# Side-chain variants of a minibinder against a HAD family hydrolase

The site on this HAD family hydrolase from Alphaproteobacteria posed a problem of mixed chemistry: a binder had to cover aromatic and aliphatic surfaces while accommodating the polar and charged groups among them. Variants of a 64-residue helical minibinder were each compared with the current lead, initially the starting design. All structures and outcomes were computed predictions, not laboratory measurements.

Target sequence: MSDDPETARQIEELAADDRPLLVLDVDDVVLEFIRPFPHFLKARGYGLTLASFRLTGNIAETASGRLIEQPEVTALLGDFFDAQADWQSITDGAAEALTGLGDRAEIILLTAMPHRHRAVRRAHLDALGLAYPLLTTEMAKGPAVAKLRGKSGRPVVFVDDQPANLASVRDSVADANLFHLMADNSLRTFLPSVPDDVIVVQDWHEAAPKIAGALGF

Starting binder sequence: MTKYQRYFQLSIAVEFILIQLLEDPEAIDKFDVSEDDEEHSEYYGGMTAEEYLENFKEILKELQ

Predicted structure:
């Protein structure tokens, strides 16, 4: 069991709820991430060298050409999440879709963003009017969704842009309805295929009615 | 870092690099994936980093 104790503590803080459960990723599902990240790097004096599929060894200080090491990569990502309100905007259509779904479903945000940034993301989401509970996890998402679902037989929908997160939830909650949604579809053909039973949607306009149907609306 | 934190960074890396390669596709010819680890394979559904690179090059040719 890949159980994150901090995530479990956050789940225990939630009010009891029997409604159909909608669990959403945040980065590149509700908030833009991949498109603004290179602009952030440039603003901080860094650039990508395009030599491999890793961040370590591929980010350089623009002035010196110095390639940064793993601890500095981690710190730079942390700086991005600390500054997220300046860089990450709402994905098109997300606010309207979640307003429409939130009347009849419990909506929970579940992000792989490190725990230490939870408070700054809470403030950011609140400023955008997205008052849904926020959970962070530094381990697999599947066990977290299983714990959220609890013993109720309520419908569960899970939305994420990462195939591995969809697989994790499938493994932990066999009857979950899985949706693959990406804020930017231009990358879809370059990413690994999702499992066959995952519902692929192009944007929130397509996703909202299909999610509603899966929740039983 | 845990393997999940490394995986999170890997997923960011791949997507970020893909966006930049769409603007500079010839850079792919200089890619060196010989030091990529097993976490790449897990991310790519069992493909090695070398296999993924070749698949990416094929897709790029079809888009041009």
């Amino acid at each position: 069991m890949s159980d994150d104790p901090e995530t479990a503590r956050q789940i225990e803080e939630l009010a009891a709820d029997d409604r159909p459960l909608l669990v959403l990723d945040v980065d590149d599902v509700v908030l833009e991430f991949i498109r603004p990240f290179p602009h952030f790097l440039k603003a901080r004096g860094y650039g990508l060298t395009l030599a491999s599929f890793r961040l370590t060894g591929n980010i350089a200080e623009t002035a010196s050409g110095r390639l940064i090491e793993q601890p500095e990569v981690t710190a730079l990502l942390g700086d991005f999440f600390d500054a997220q309100a300046d860089w990450q905007s709402i994905t098109d259509g997300a606010a309207e879709a979640l307003t429409g779904l939130g009347d009849r479903a419990e909506i929970i945000l579940l992000t792989a963003m490190p725990h230490r940034h939870r408070a700054v993301r809470r403030a950011h989401l609140d400023a955008l009017g997205l008052a849904y509970p926020l959970l962070t996890t530094e381990m697999a998402k599947g066990p977290a969704v299983a714990k959220l679902r609890g013993k109720s037989g309520r419908p569960v929908v899970f939305v994420d842009d990462q195939p591995a997160n969809l697989a994790s939830v499938r493994d932990s909650v066999a009857d979950a309805n899985l949706f693959h949604l990406m804020a930017d579809n231009s990358l879809r053909t370059f990413l690994p295929s999702v499992p066959d039973d995952v519902i692929v949607v192009q944007d929130w306009h397509e996703a909202a009615p299909k999610i509603a149907g899966a929740l039983g609306f | 870092m845990t393997k999940y934190q490394r995986y999170f960074q890997l997923s960011i890396a791949v997507e970020f690099i893909l966006i930049q390669l769409l603007e500079d596709p010839e850079a792919i010819d200089k890619f060196d994936v010989s030091e990529d680890d097993e976490e790449h394979s897990e991310y790519y559904g069992g493909m090695t980093a070398e296999e993924y690179l070749e698949n990416f090059k094929e897709i790029l040719k079809e888009l041009q």

Mutated positions always refer to the binder.

## 1. Y to Q at position 7

The predicted effect of Y to Q at position 7 on binding was neutral. In helix 1, tyrosine had rested against target A164, whereas glutamine found no stable partner, suggesting that this contact contributed little. The starting design remained the current lead.

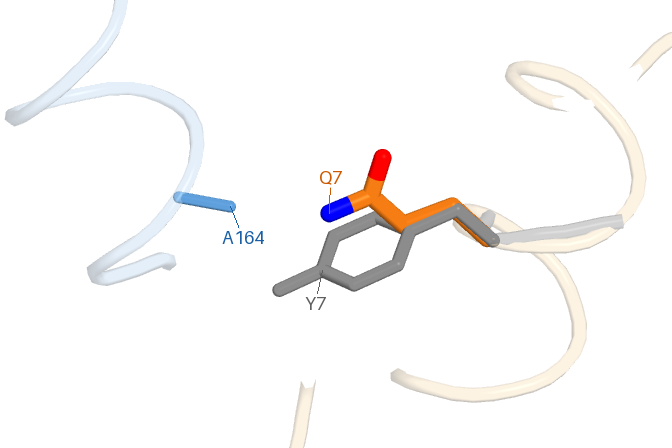
Y to Q at position 7 near target A164, with the old side chain gray, the new one orange and the target blue. These views use one predicted model apiece and draw its polar contacts as dashes; the text goes by what most predictions agree on, which may be fewer bonds.

## 2. L to G at position 22 and F to V at position 56

With G22 and V56 together, predicted recognition of the target was far poorer, and the pair was discarded. Binder L22 in helix 1 and F56 in helix 4 had both contacted target F190. The variant could not be placed reliably, so its contacts were unknown. Lost nonpolar surface or helix weakening by glycine may have contributed, but this variant did not separate the mutations.

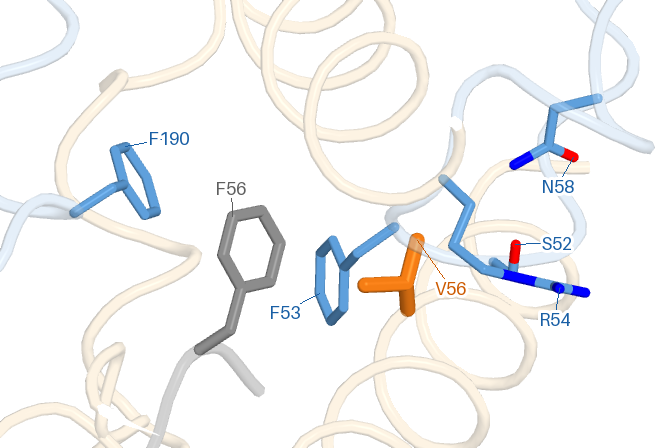
F to V at position 56, superimposed on the earlier design's pose, near target F53 and F190.

## 3. F to L at position 16 and L to K at position 22

With L16 and K22, both in helix 1, binding was expected to increase, and this variant became the current lead. Leucine kept phenylalanine's contacts with target F37, P38 and L48, lost L41 and L55, and added I34. Position 22 exchanged contact with target F190 for a hydrogen bond to S186, despite approaching the positive charge of R35. Either mutation could have supplied the gain.

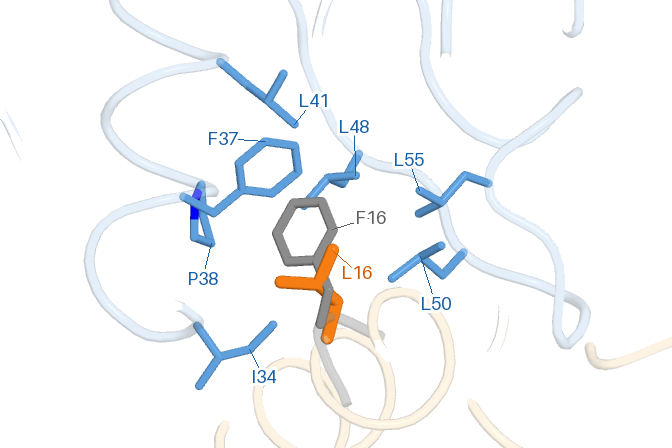
F to L at position 16 among target I34, F37, P38 and L48.

## 4. E to Y at position 15

The modelled effect of E to Y at position 15 was neutral, and the current lead stood. This helix 1 glutamate lay near the like charges of target D28 and D161 but donated or accepted a hydrogen bond with Q162. Tyrosine retained contact with target I34 and L187. Relief of repulsion may have been offset by losing that hydrogen bond.

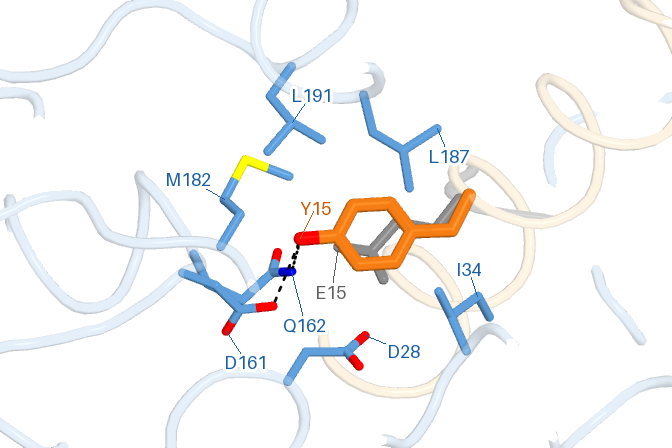
E to Y at position 15 near target D28, I34, D161, Q162 and L187.

## 5. L to F at position 16 and F to Y at position 56

In the variant carrying F16 and Y56, predicted recognition was poorer, and neither mutation was kept. Phenylalanine added target F33 to leucine's partners, while Y56 met target F53 and F190 as its predecessor had. Binder I12 lost target F37. Crowding at position 16 or a poorly accommodated hydroxyl at 56 was plausible, but the contacts did not settle the cause.

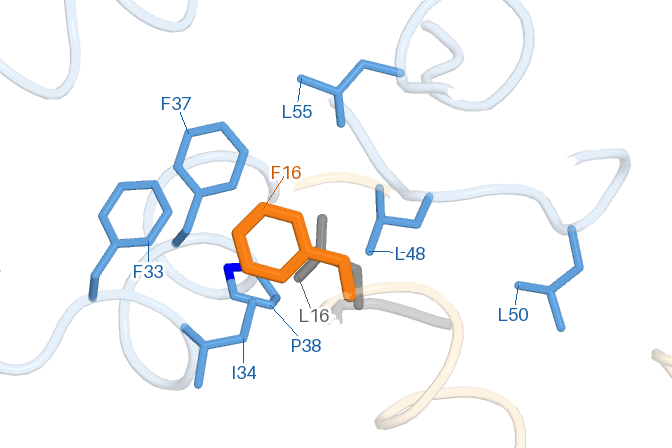
L to F at position 16 among target F33, I34, F37, P38 and L48.

## 6. Y to E at position 4

After Y to E at position 4, binding was expected to stay level with the current lead, which was retained. Both side chains lay against target M139 and A140, suggesting that this early part of helix 1 did not require an aromatic ring.

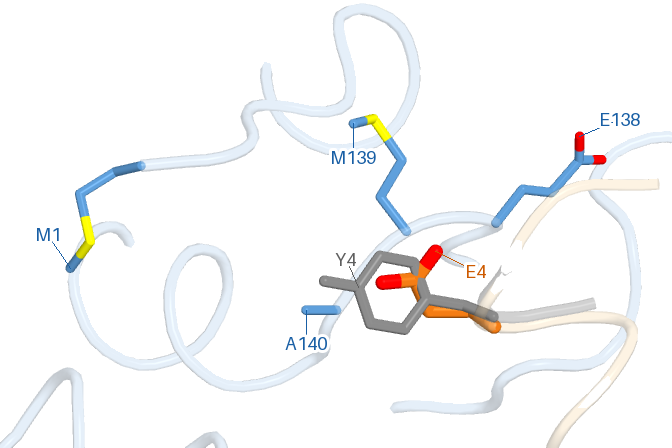
Y to E at position 4 beside target E138, M139 and A140.

## 7. F to V at position 56

The predicted effect of F to V at position 56 alone was favorable, and the mutation was carried forward. Valine gave up target F53 but kept F190, while binder A13 gained target F53 and binder K22 gained target F190. The smaller side chain may have let neighboring residues settle closer. This pointed to glycine, or its combination with valine, as the problem in variant 2, although the backgrounds differed.

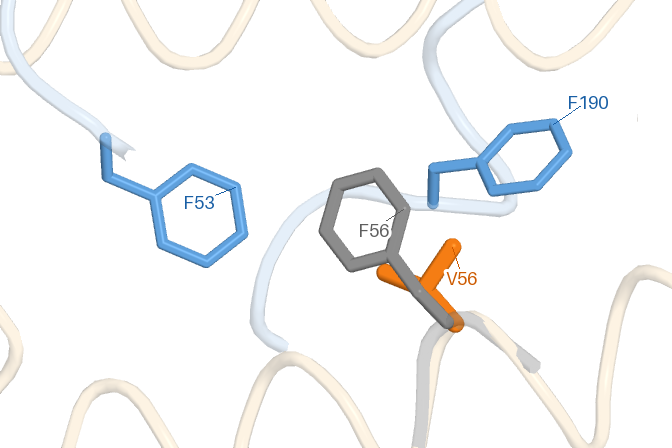
F to V at position 56 with target F53 and F190.

## 8. K to F at position 22

With K to F at position 22, computed recognition was poorer, so lysine stayed. It had formed hydrogen bonds to the backbone and side chain of target S186 while touching F190. Phenylalanine contacted target L187 and F190 but could make neither bond, and the added nonpolar contact apparently did not compensate.

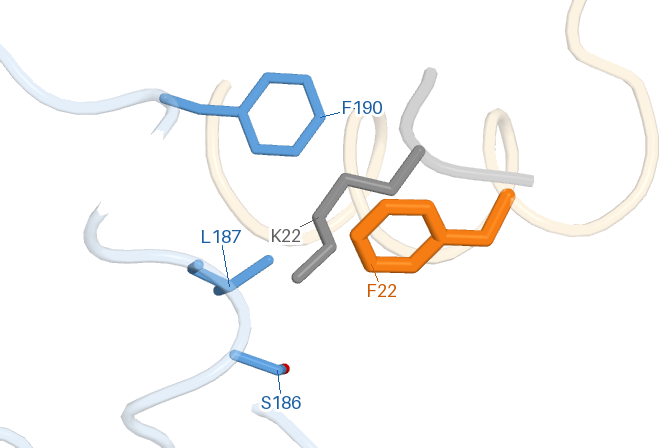
K to F at position 22 beside target S186, L187 and F190.

## 9. V to K at position 14 and L to I at position 63

With K14 and I63, binding was expected to decrease, and the pair was set aside. In helix 1, valine had rested on target F53, whereas lysine only grazed F53, L191 and P192. In helix 4, isoleucine kept little of leucine's contact with target F190. Looser packing at either ring could have explained the decline.

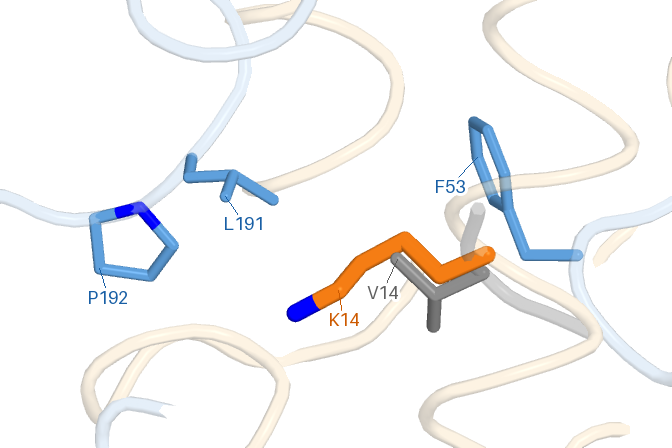
V to K at position 14 near target F53, L191 and P192.

## 10. M to N at position 1 and F to M at position 8

The combined effect of N1 and M8 on predicted binding was neutral, and neither was adopted. The terminal methionine had contacted target Q70, while asparagine merely brushed T74. Position 8 in helix 1 switched from target F81 to A112, perhaps trading one nonpolar contact for a comparable one.

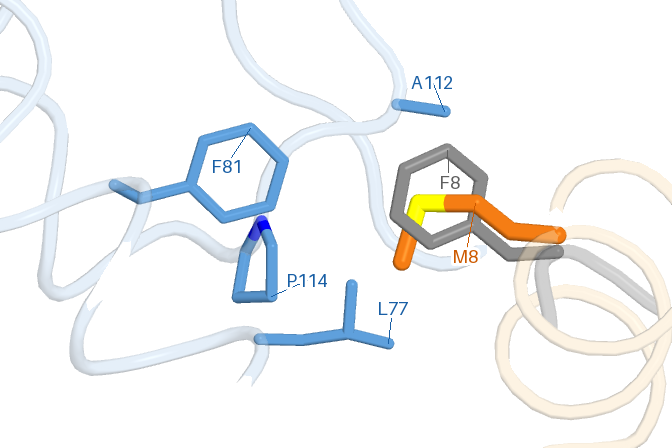
F to M at position 8 among target L77, F81, A112 and P114.

## 11. I to A at position 17

With I to A at position 17, predicted recognition was better, giving a new current lead. In helix 1, alanine kept target L50 and F53 and released S52. Binder Q20, F31 and Y44 gained contacts with target T49, S52 and F53, respectively. A small, helix-favoring residue probably left this target loop more room to fit against the binder.

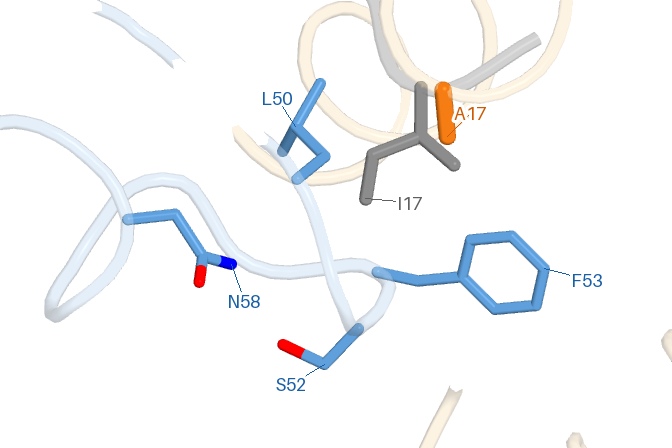
I to A at position 17 beside target L50, S52 and F53.

## 12. F to T at position 31

After F to T at position 31, binding was expected to fall sharply, and phenylalanine was retained. From a binder loop, its ring had spanned target L50, A51, S52 and F53, whereas threonine scarcely reached A51 and S52. Binder A13 and Q20 also lost contacts with that target loop, suggesting that the ring anchored a wider patch.

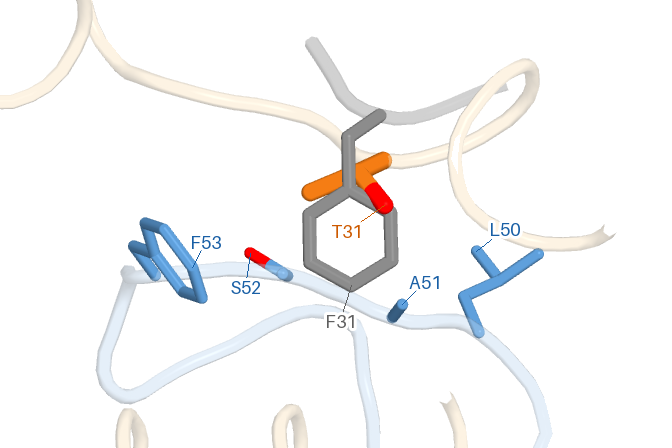
F to T at position 31 with target L50, A51, S52 and F53.

## 13. E to Y at position 35 and I to W at position 59

The modelled effect of Y35 with W59 was detrimental, and both were dropped. Loop position 35 exchanged a backbone hydrogen bond to target R54 for contacts with S52 and R54 and a hydrogen bond to the F53 backbone. In helix 4, tryptophan kept target F190 and added T189. These local gains did not explain the decline, although binder Q20 and Y44 lost contacts acquired in variant 11.

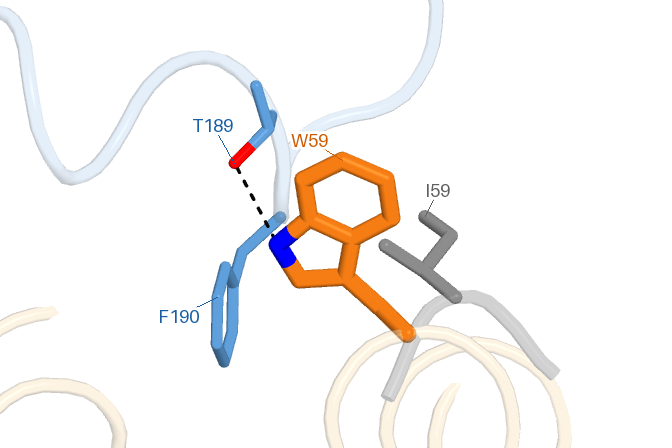
I to W at position 59 beside target T189 and F190.

## 14. E to W at position 15 and V to W at position 33

In the variant carrying W15 and W33, predicted recognition was far poorer, leaving the current lead unchanged. W15 contacted target I34, D161, M182, L187 and L191 but lacked glutamate's hydrogen bond to Q162. Loop position 33 lost its hold on target F53. Excess bulk at either position may have been responsible.

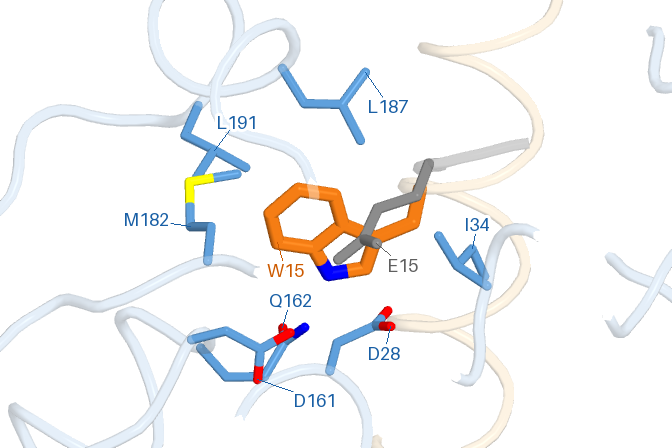
E to W at position 15 among target D28, I34, D161, M182 and L187.

## 15. E to K at position 15 and Y to F at position 43

With K15 and F43, binding was expected to increase, and both were kept. Lysine replaced repulsion from target D28 and D161 with salt bridges to both, while preserving contact with I34 and L187. In helix 3, phenylalanine settled against target Q162, which tyrosine had only skimmed. Charge complementarity was a plausible explanation, although neither mutation was tested alone.

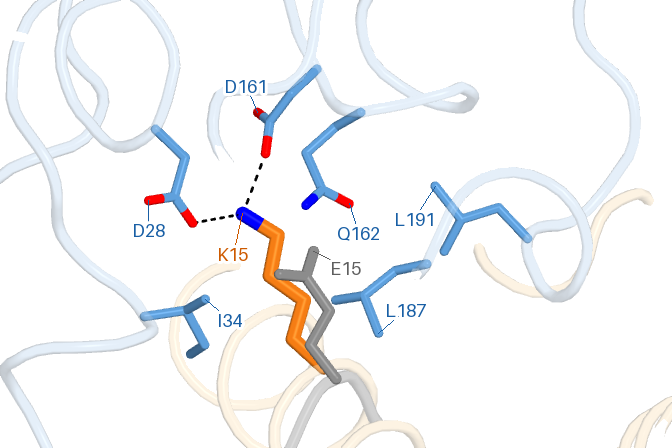
E to K at position 15 near target D28, I34, D161 and L187.

## The final design and the target's preferences

Variant 15 was the best overall, with a confidently modelled interface and far better predicted binding than the start. It carried E to K at position 15, F to L at 16, I to A at 17, L to K at 22, Y to F at 43 and F to V at 56.

Final binder sequence: MTKYQRYFQLSIAVKLALIQLKEDPEAIDKFDVSEDDEEHSEFYGGMTAEEYLENVKEILKELQ

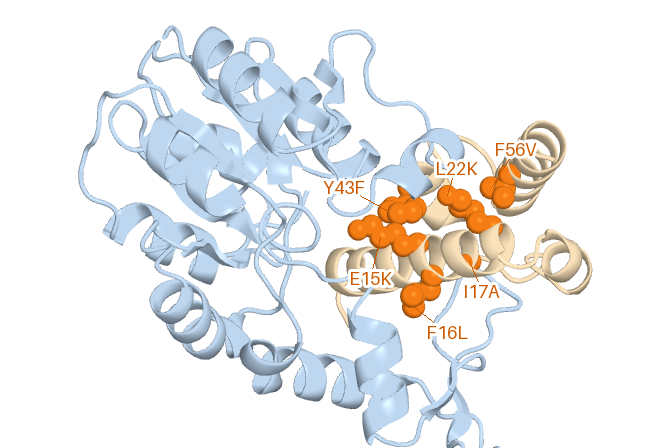
The final complex, with the target pale blue, the binder pale orange and side chains that differ from the start as orange spheres.

The predictions favored nonpolar coverage of two target rings. Target F53 and its loop were held by an aromatic residue at binder position 31, supported by V14, V33 and a small residue at 17. Target F190 was surrounded by aliphatic side chains at binder positions 18, 56, 59, 60 and 63, with valine preferred over phenylalanine at 56 when K22 was present. Binder I12 and L16 covered the patch around target F37.

Among polar contacts, the predictions favored lysine at 22 for hydrogen bonding to target S186 and, in combination with binder F43, lysine at 15 facing target D28 and D161. Positions 1, 4, 7 and 8 tolerated the mutations tried. The predictions argued against threonine at 31 and phenylalanine at 22. On the evidence of paired mutations only, they also disfavored G22 with V56, F16 with Y56, K14 with I63, Y35 with W59, and tryptophans at 15 and 33.